Student: The target is a bacterial protein containing a HicB-like antitoxin domain, and the binder is a nanobody.

Target sequence: MQVTAVLSPAPEGGYTAYNPETGTTSQGESIEDALANLREAVELFLEEFPMKLDGAPIVTSFNIAA

Starting nanobody: QLQLVESGGGLVQAGGSLRLSCTASGFAFTLGWFRQGPGKEREFVASINVGSGTTYYADSVKGRFTISRDNAKNTLYLQMNSLKSEDTAVYYCAASLILGAARLSDFDYWGKGTRVTVSS

In silico complex, binder last:
Amino acid sequence: MQVTAVLSPAPEGGYTAYNPETGTTSQGESIEDALANLREAVELFLEEFPMKLDGAPIVTSFNIAA
Amino acid sequence: QLQLVESGGGLVQAGGSLRLSCTASGFAFTLGWFRQGPGKEREFVASINVGSGTTYYADSVKGRFTISRDNAKNTLYLQMNSLKSEDTAVYYCAASLILGAARLSDFDYWGKGTRVTVSS
Repeated sequence: MQVTAVLSPAPEGGYTAYNPETGTTSQGESIEDALANLREAVELFLEEFPMKLDGAPIVTSFNIAA
Repeated sequence: QLQLVESGGGLVQAGGSLRLSCTASGFAFTLGWFRQGPGKEREFVASINVGSGTTYYADSVKGRFTISRDNAKNTLYLQMNSLKSEDTAVYYCAASLILGAARLSDFDYWGKGTRVTVSS
């Protein structure tokens, strides 16, 4: 099953990874570590709180006033 | 609904050992130990990922402290060996909904703490 990862640099170093489908978050010192931790978090979440995933979210951007 | 209760604190001689326990009720991705010494800020000691069992340690305790978890009992442990006077603190059990958490700001759930005093 394919799910979404959104990675952001953490202010103290490393990366935070977020999965919008389940609302789970992980932390890692590298992108690889953050993704591995996110996979674990999503799998644990779905085991504890089963839910139906209705397809991948659409990710986009838009402008705001400057 | 997430509740954390520490136990096992006490008075111990320098060089000695002590094991702290924390019973956790409810769901978390990371469990950990923090400590706060007299007049100091709360600082990270150790954490463990619930699923994989991956552990993280503060440099000041590496090689001396061991975090572990008994999944069947929902119990978190901190084995503290080679204790020093600098380890004197109130020790807090903590939990996070961030998997891989190892920073104070990552933890949202806290126990009341258990006091450890290391005498020389």

How does this design sit on the target?

Tutor: On the target's helical side, binder Phe29 rests against Ala41, Leu44 and nearby Thr24, and binder Phe27 against Glu48 and Phe49. Binder Asn49 hydrogen-bonds to target Asn37, and binder Gly51 and Ser52 to target Glu40. In the nanobody's CDR3 loop, Ile98 and Leu99 lie along the target strand from Thr25 to Gln27, while Arg103 reaches target Glu12 and Glu29. Numbering is sequential along each chain, with no antibody scheme. Every structure and outcome here is computed, and none is measured.

Student: What happens if the first step swaps binder Leu104 to Pro?

Tutor: The modelled interaction gets weaker. Leu104 has no lasting contact with the target, yet with proline the nanobody cannot be placed confidently. Contacts do not explain this, though proline's rigid backbone may distort the loop.

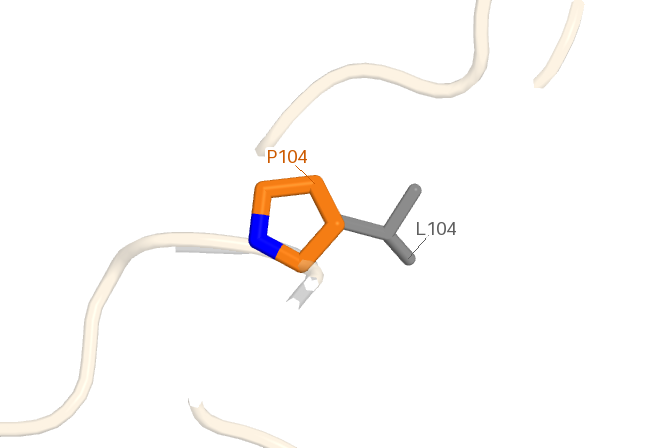
Binder Leu104 to Pro, with the old side chain gray and the new one orange; target residues, blue in close-ups, are too distant to appear here. These views use one predicted model apiece and draw its polar contacts as dashes; some don't hold up in repeat predictions, and the text doesn't count them.

Student: Back on the starting design, what about Leu99 to Phe?

Tutor: It comes out far behind in the prediction. Leu99 makes backbone hydrogen bonds with target Thr25 and Gln27 and fits against Asn37, Glu40 and Ala41. Phenylalanine yields no reliable complex, perhaps because its ring is too bulky for the space between strand and helix.

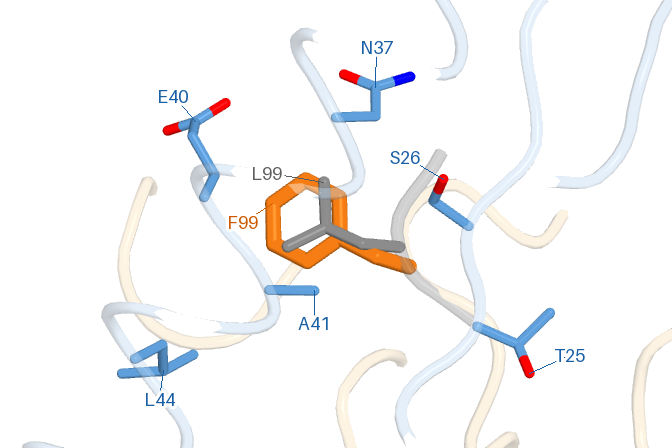
Binder Leu99 to Phe, with target Thr25, Asn37, Glu40 and Ala41.

Student: And binder Arg103 to Ser?

Tutor: Computed binding goes down. Arginine forms salt bridges with target Glu12 and Glu29 and a hydrogen bond to the Gly13 backbone. With serine the docking is uncertain, and so short a side chain probably cannot span these target loops.

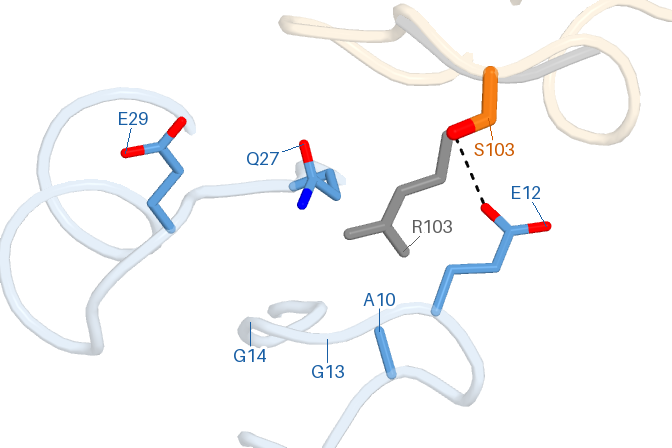
Binder Arg103 to Ser, near target Glu12, Gly13 and Glu29.

Student: How does binder Phe29 to Ile fare?

Tutor: That swap is predicted to be very harmful. The ring covers a largely nonpolar patch of target Thr24, Ala41 and Leu44, and the variant has no dependable placement. Isoleucine is hydrophobic too, so the patch seems to need the ring's reach or flat shape.

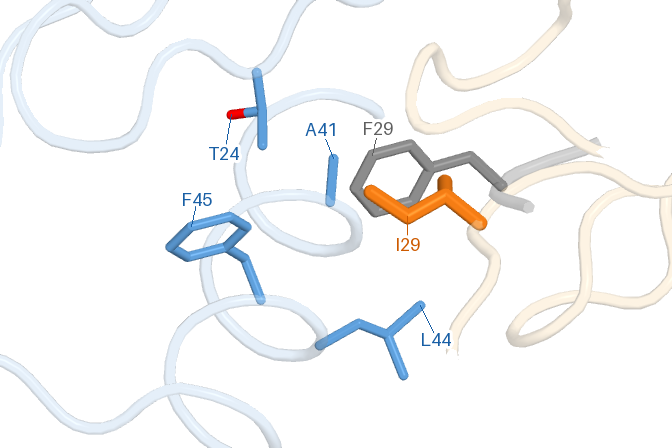
Binder Phe29 to Ile, beside target Thr24, Ala41, Leu44 and Phe45.

Student: What does binder Asp106 to Gln do?

Tutor: Computed binding goes up, making this the current lead. Aspartate has no steady partner, whereas glutamine hydrogen-bonds to target Gln27. Its longer reach may allow that bond, and shedding a negative charge may also suit this acidic target.

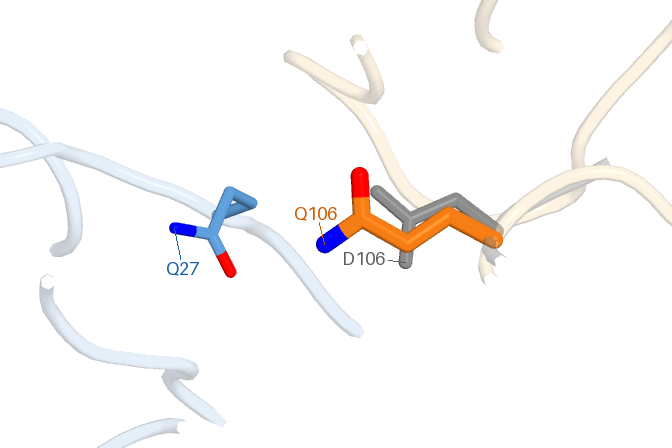
Binder Asp106 to Gln, with target Gln27.

Student: Keeping Gln106, what if Ile98 goes to Asn?

Tutor: The modelled interaction gets much weaker. Ile98 lies across target Thr25, Ser26 and Gln27, while asparagine leaves the binding arrangement unresolved. Even polar strand residues offer carbon surfaces, which a nonpolar side chain probably covers better.

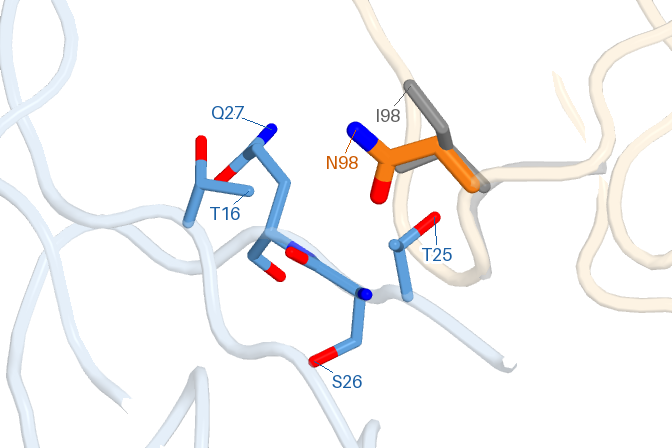
Binder Ile98 to Asn, along target Thr25, Ser26 and Gln27.

Student: Suppose the next step takes binder Arg103 to Tyr?

Tutor: It comes out ahead in the prediction and joins the current lead. Arginine's salt bridge to target Glu29 and its hydrogen bonds to the Glu12 and Gly13 backbone go. Tyrosine instead lies against Glu12, Gly13 and Gln27 and hydrogen-bonds to Glu29. Binder Phe27 also gains contact with target Leu44. A ring with a polar tip can apparently more than replace the charge.

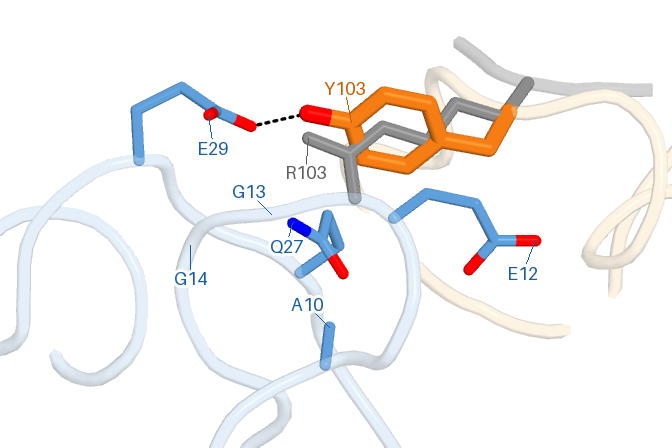
Binder Arg103 to Tyr, among target Glu12, Gly13, Gln27 and Glu29.

Student: What about binder Phe27 to Lys?

Tutor: It scores below the current lead. Phenylalanine touches target Leu44, Glu48 and Phe49; lysine keeps only Glu48, adding a salt bridge to it. Binder Phe29 also loses contact with target Phe45. The charge pair seems not to repay the lost nonpolar packing.

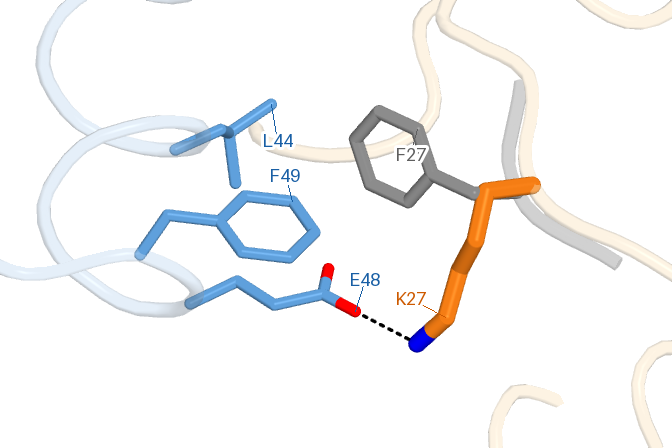
Binder Phe27 to Lys, near target Leu44, Glu48 and Phe49.

Student: And two binder swaps together, Ile98 to Thr and Tyr103 to Asn?

Tutor: Computed binding goes down sharply. Threonine touches the same three target strand residues as isoleucine, though it has less nonpolar surface. Asn103 keeps target Glu12 but loses Gly13, Gln27 and the bond to Glu29. The visible losses are at 103, but either swap could contribute.

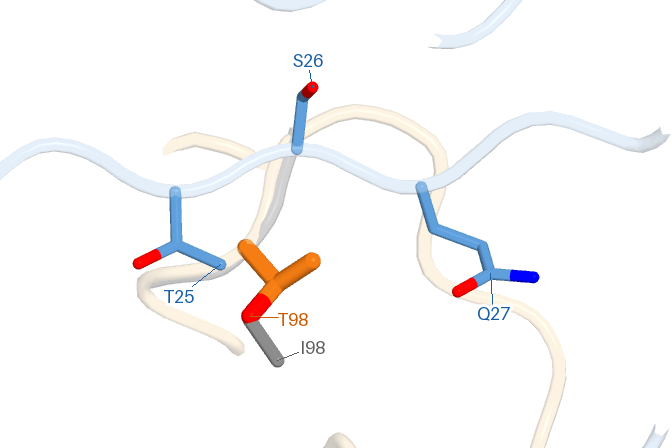
Binder Ile98 to Thr, beside target Thr25, Ser26 and Gln27.

Student: What comes of binder Gly51 to Tyr?

Tutor: It falls far behind in the prediction. Glycine's backbone hydrogen bond to target Glu40 gives way to packing against Glu40 and Leu44. The large ring may keep the binder's backbone from approaching the helix closely.

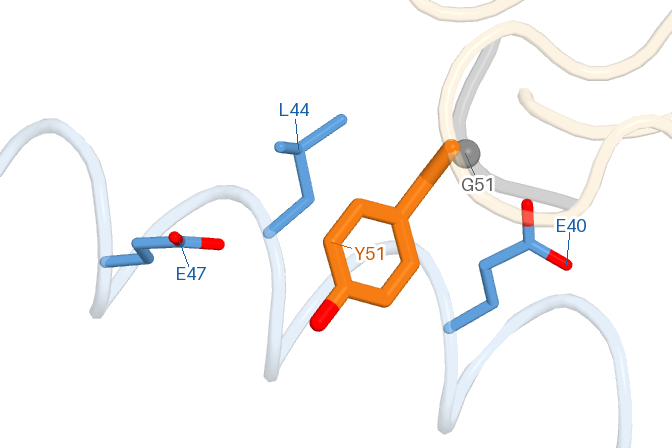
Binder Gly51 to Tyr, with target Glu40, Leu44 and Glu47.

Student: How about binder Leu99 to Ala?

Tutor: The modelled interaction gets stronger, and the current lead takes on Ala99. The backbone bonds to target Thr25 and Gln27 remain. Alanine gives up Glu40 and Ala41, keeps Asn37 and picks up Ser26. This suggests that backbone pairing is what matters here, and that a small side chain lets it settle comfortably.

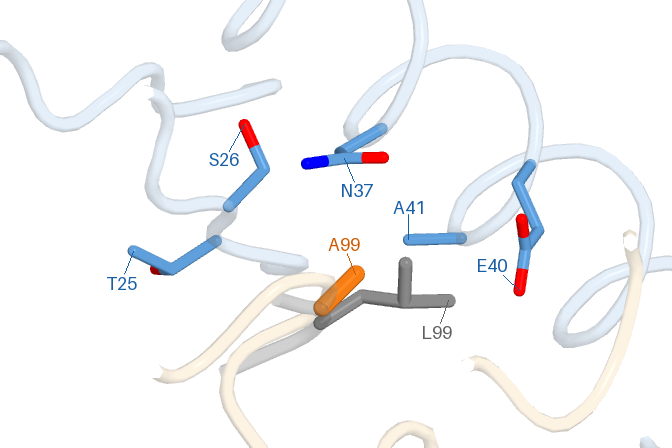
Binder Leu99 to Ala, with target Thr25, Ser26, Asn37, Glu40 and Ala41.

Student: What if a step combines binder Ala102 to His with Ser105 to Arg?

Tutor: The pair is predicted to be helpful, and both are carried forward. Ala102 only grazes target Gln27, while histidine rests on Glu29 and hydrogen-bonds to it. Arg105 replaces serine's hydrogen bond to target Glu12 with a salt bridge and lies against Pro11 and Glu12. Elsewhere, binder Tyr56 gains a bond to target Asn37, while binder Phe27 and Ile98 lose target Leu44 and Gln27 respectively. Both new side chains plausibly suit the acidic loops, but neither can be credited alone.

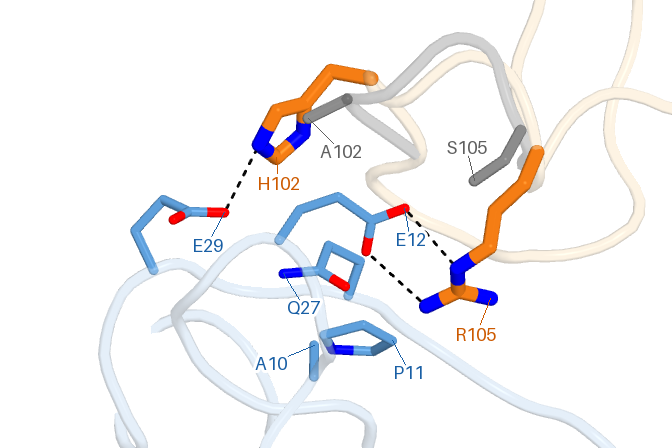
Binder Ala102 to His and Ser105 to Arg, near target Pro11, Glu12, Gln27 and Glu29.

Student: And binder Phe27 to Asn with Gln106 to Asn?

Tutor: That design scores below the current lead. Asn27 loses the ring's contacts with target Glu48 and Phe49, and the shorter Asn106 merely brushes target Gln27, without a hydrogen bond. Binder Ile98 regains Gln27, which apparently does not compensate. The cost cannot be divided between the swaps.

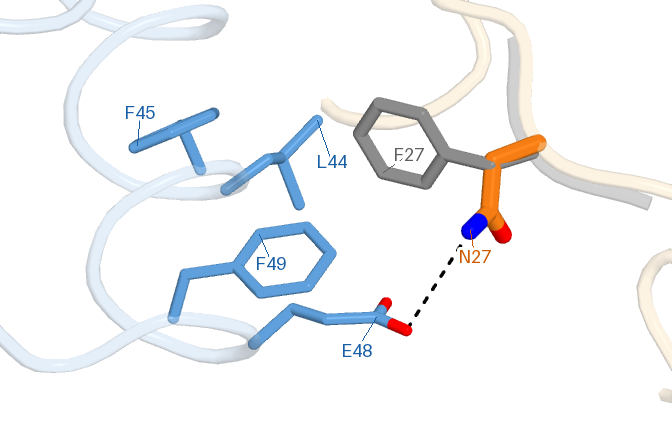
Binder Phe27 to Asn, with target Leu44, Phe45, Glu48 and Phe49.

Student: What follows from binder Asn49 to Arg plus Leu104 to Pro?

Tutor: The modelled interaction becomes far weaker. Arg49 keeps the hydrogen bond to target Asn37 and adds a salt bridge to Glu40, and binder Phe27 and Ile98 each regain a contact. However, binder Gly51 loses its bond to Glu40, and binder Tyr56 and Ala99 lose Asn37. Arginine may crowd this network. Position 104 stays off the target, but proline there is already unfavorable alone and may share the blame.

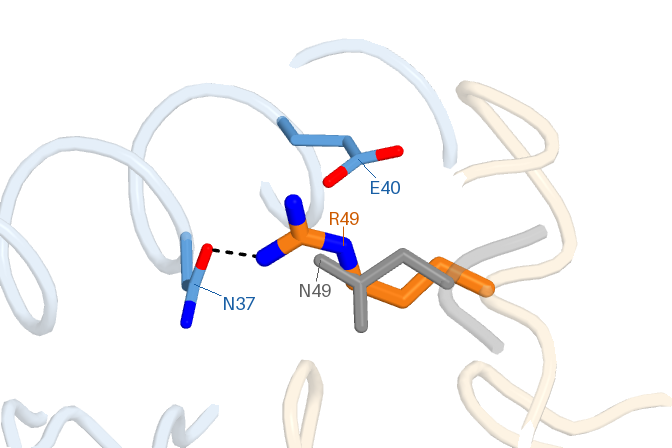
Binder Asn49 to Arg, beside target Asn37 and Glu40.

Student: What about binder Gly100 to Arg?

Tutor: It is predicted to be strongly harmful. Glycine just skims target Gln27 and Asn37, and with arginine no trustworthy arrangement emerges. There may be too little room, or the loop may need glycine's backbone freedom.

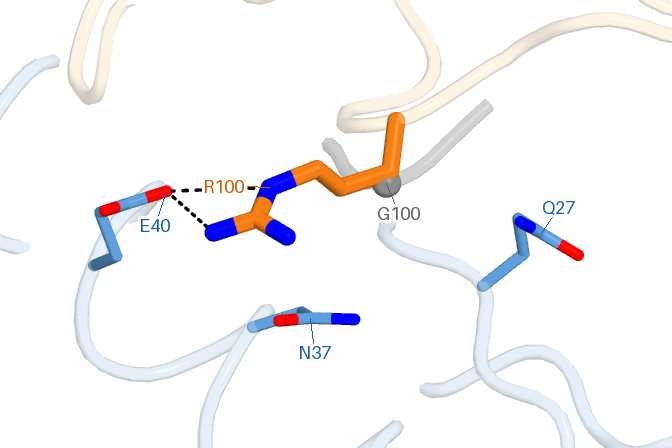
Binder Gly100 to Arg, near target Gln27, Asn37 and Glu40.

Student: How does binder Tyr103 to His compare?

Tutor: Computed binding goes down. Histidine still leans on target Glu12 but loses Gln27 and the hydrogen bond to Glu29. Its smaller ring probably lacks the reach of tyrosine and its hydroxyl.

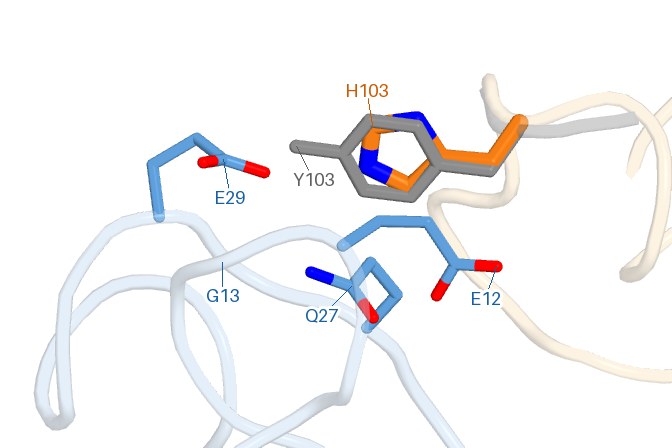
Binder Tyr103 to His, among target Glu12, Gly13, Gln27 and Glu29.

Student: And binder Ala99 to Gln together with Gln106 to Leu?

Tutor: They come out far behind in the prediction. Gln99 keeps alanine's contacts, adds target Glu40 and Ala41, and hydrogen-bonds to Glu40, while binder Gly51 loses its own bond there. Leu106 touches target Gln27 without glutamine's hydrogen bond, although binder His102 now bonds to that residue. Crowding at 99 would fit the earlier steps, but this pair does not isolate it.

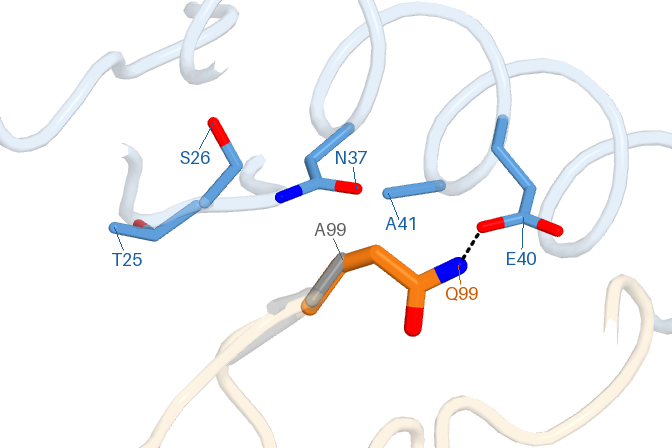
Binder Ala99 to Gln, with target Thr25, Ser26, Asn37, Glu40 and Ala41.

Student: Which design is best overall?

Tutor: The one carrying Leu99 to Ala, Ala102 to His, Arg103 to Tyr, Ser105 to Arg and Asp106 to Gln. It scores far above the start, and its predicted interface is confident.

Final nanobody: QLQLVESGGGLVQAGGSLRLSCTASGFAFTLGWFRQGPGKEREFVASINVGSGTTYYADSVKGRFTISRDNAKNTLYLQMNSLKSEDTAVYYCAASLIAGAHYLRQFDYWGKGTRVTVSS

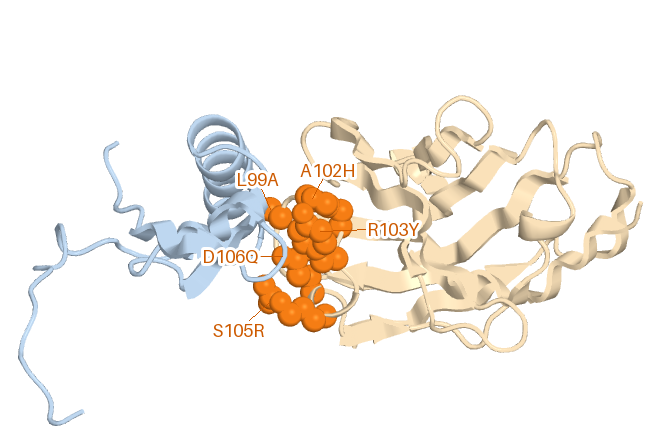
The whole final complex, with the target pale blue, the binder pale orange and the side chains that differ from the start as orange spheres.

Student: So what does this target want from a binder?

Tutor: On the helical side, the predictions favor phenylalanines at binder positions 27 and 29, covering the target surface around Leu44, Phe45 and Phe49. They also favor keeping the hydrogen bonds from binder Asn49, Gly51, Ser52 and Tyr56 to target Asn37 and Glu40.

Along the target strand, they favor nonpolar isoleucine at binder position 98, a small residue at 99 whose backbone pairs with the strand, glycine at 100, and a glutamine at 106 that reaches target Gln27. For the loops bearing target Glu12 and Glu29, they favor binder Tyr103, with His102 and Arg105 supported as a pair.

They argue against bulk at binder positions 51, 99 and 100, proline at 104, short side chains at 103, and polar replacements at 27 or 98. An added contact or salt bridge is no guarantee of better predicted binding when existing packing or backbone hydrogen bonds are lost along with it.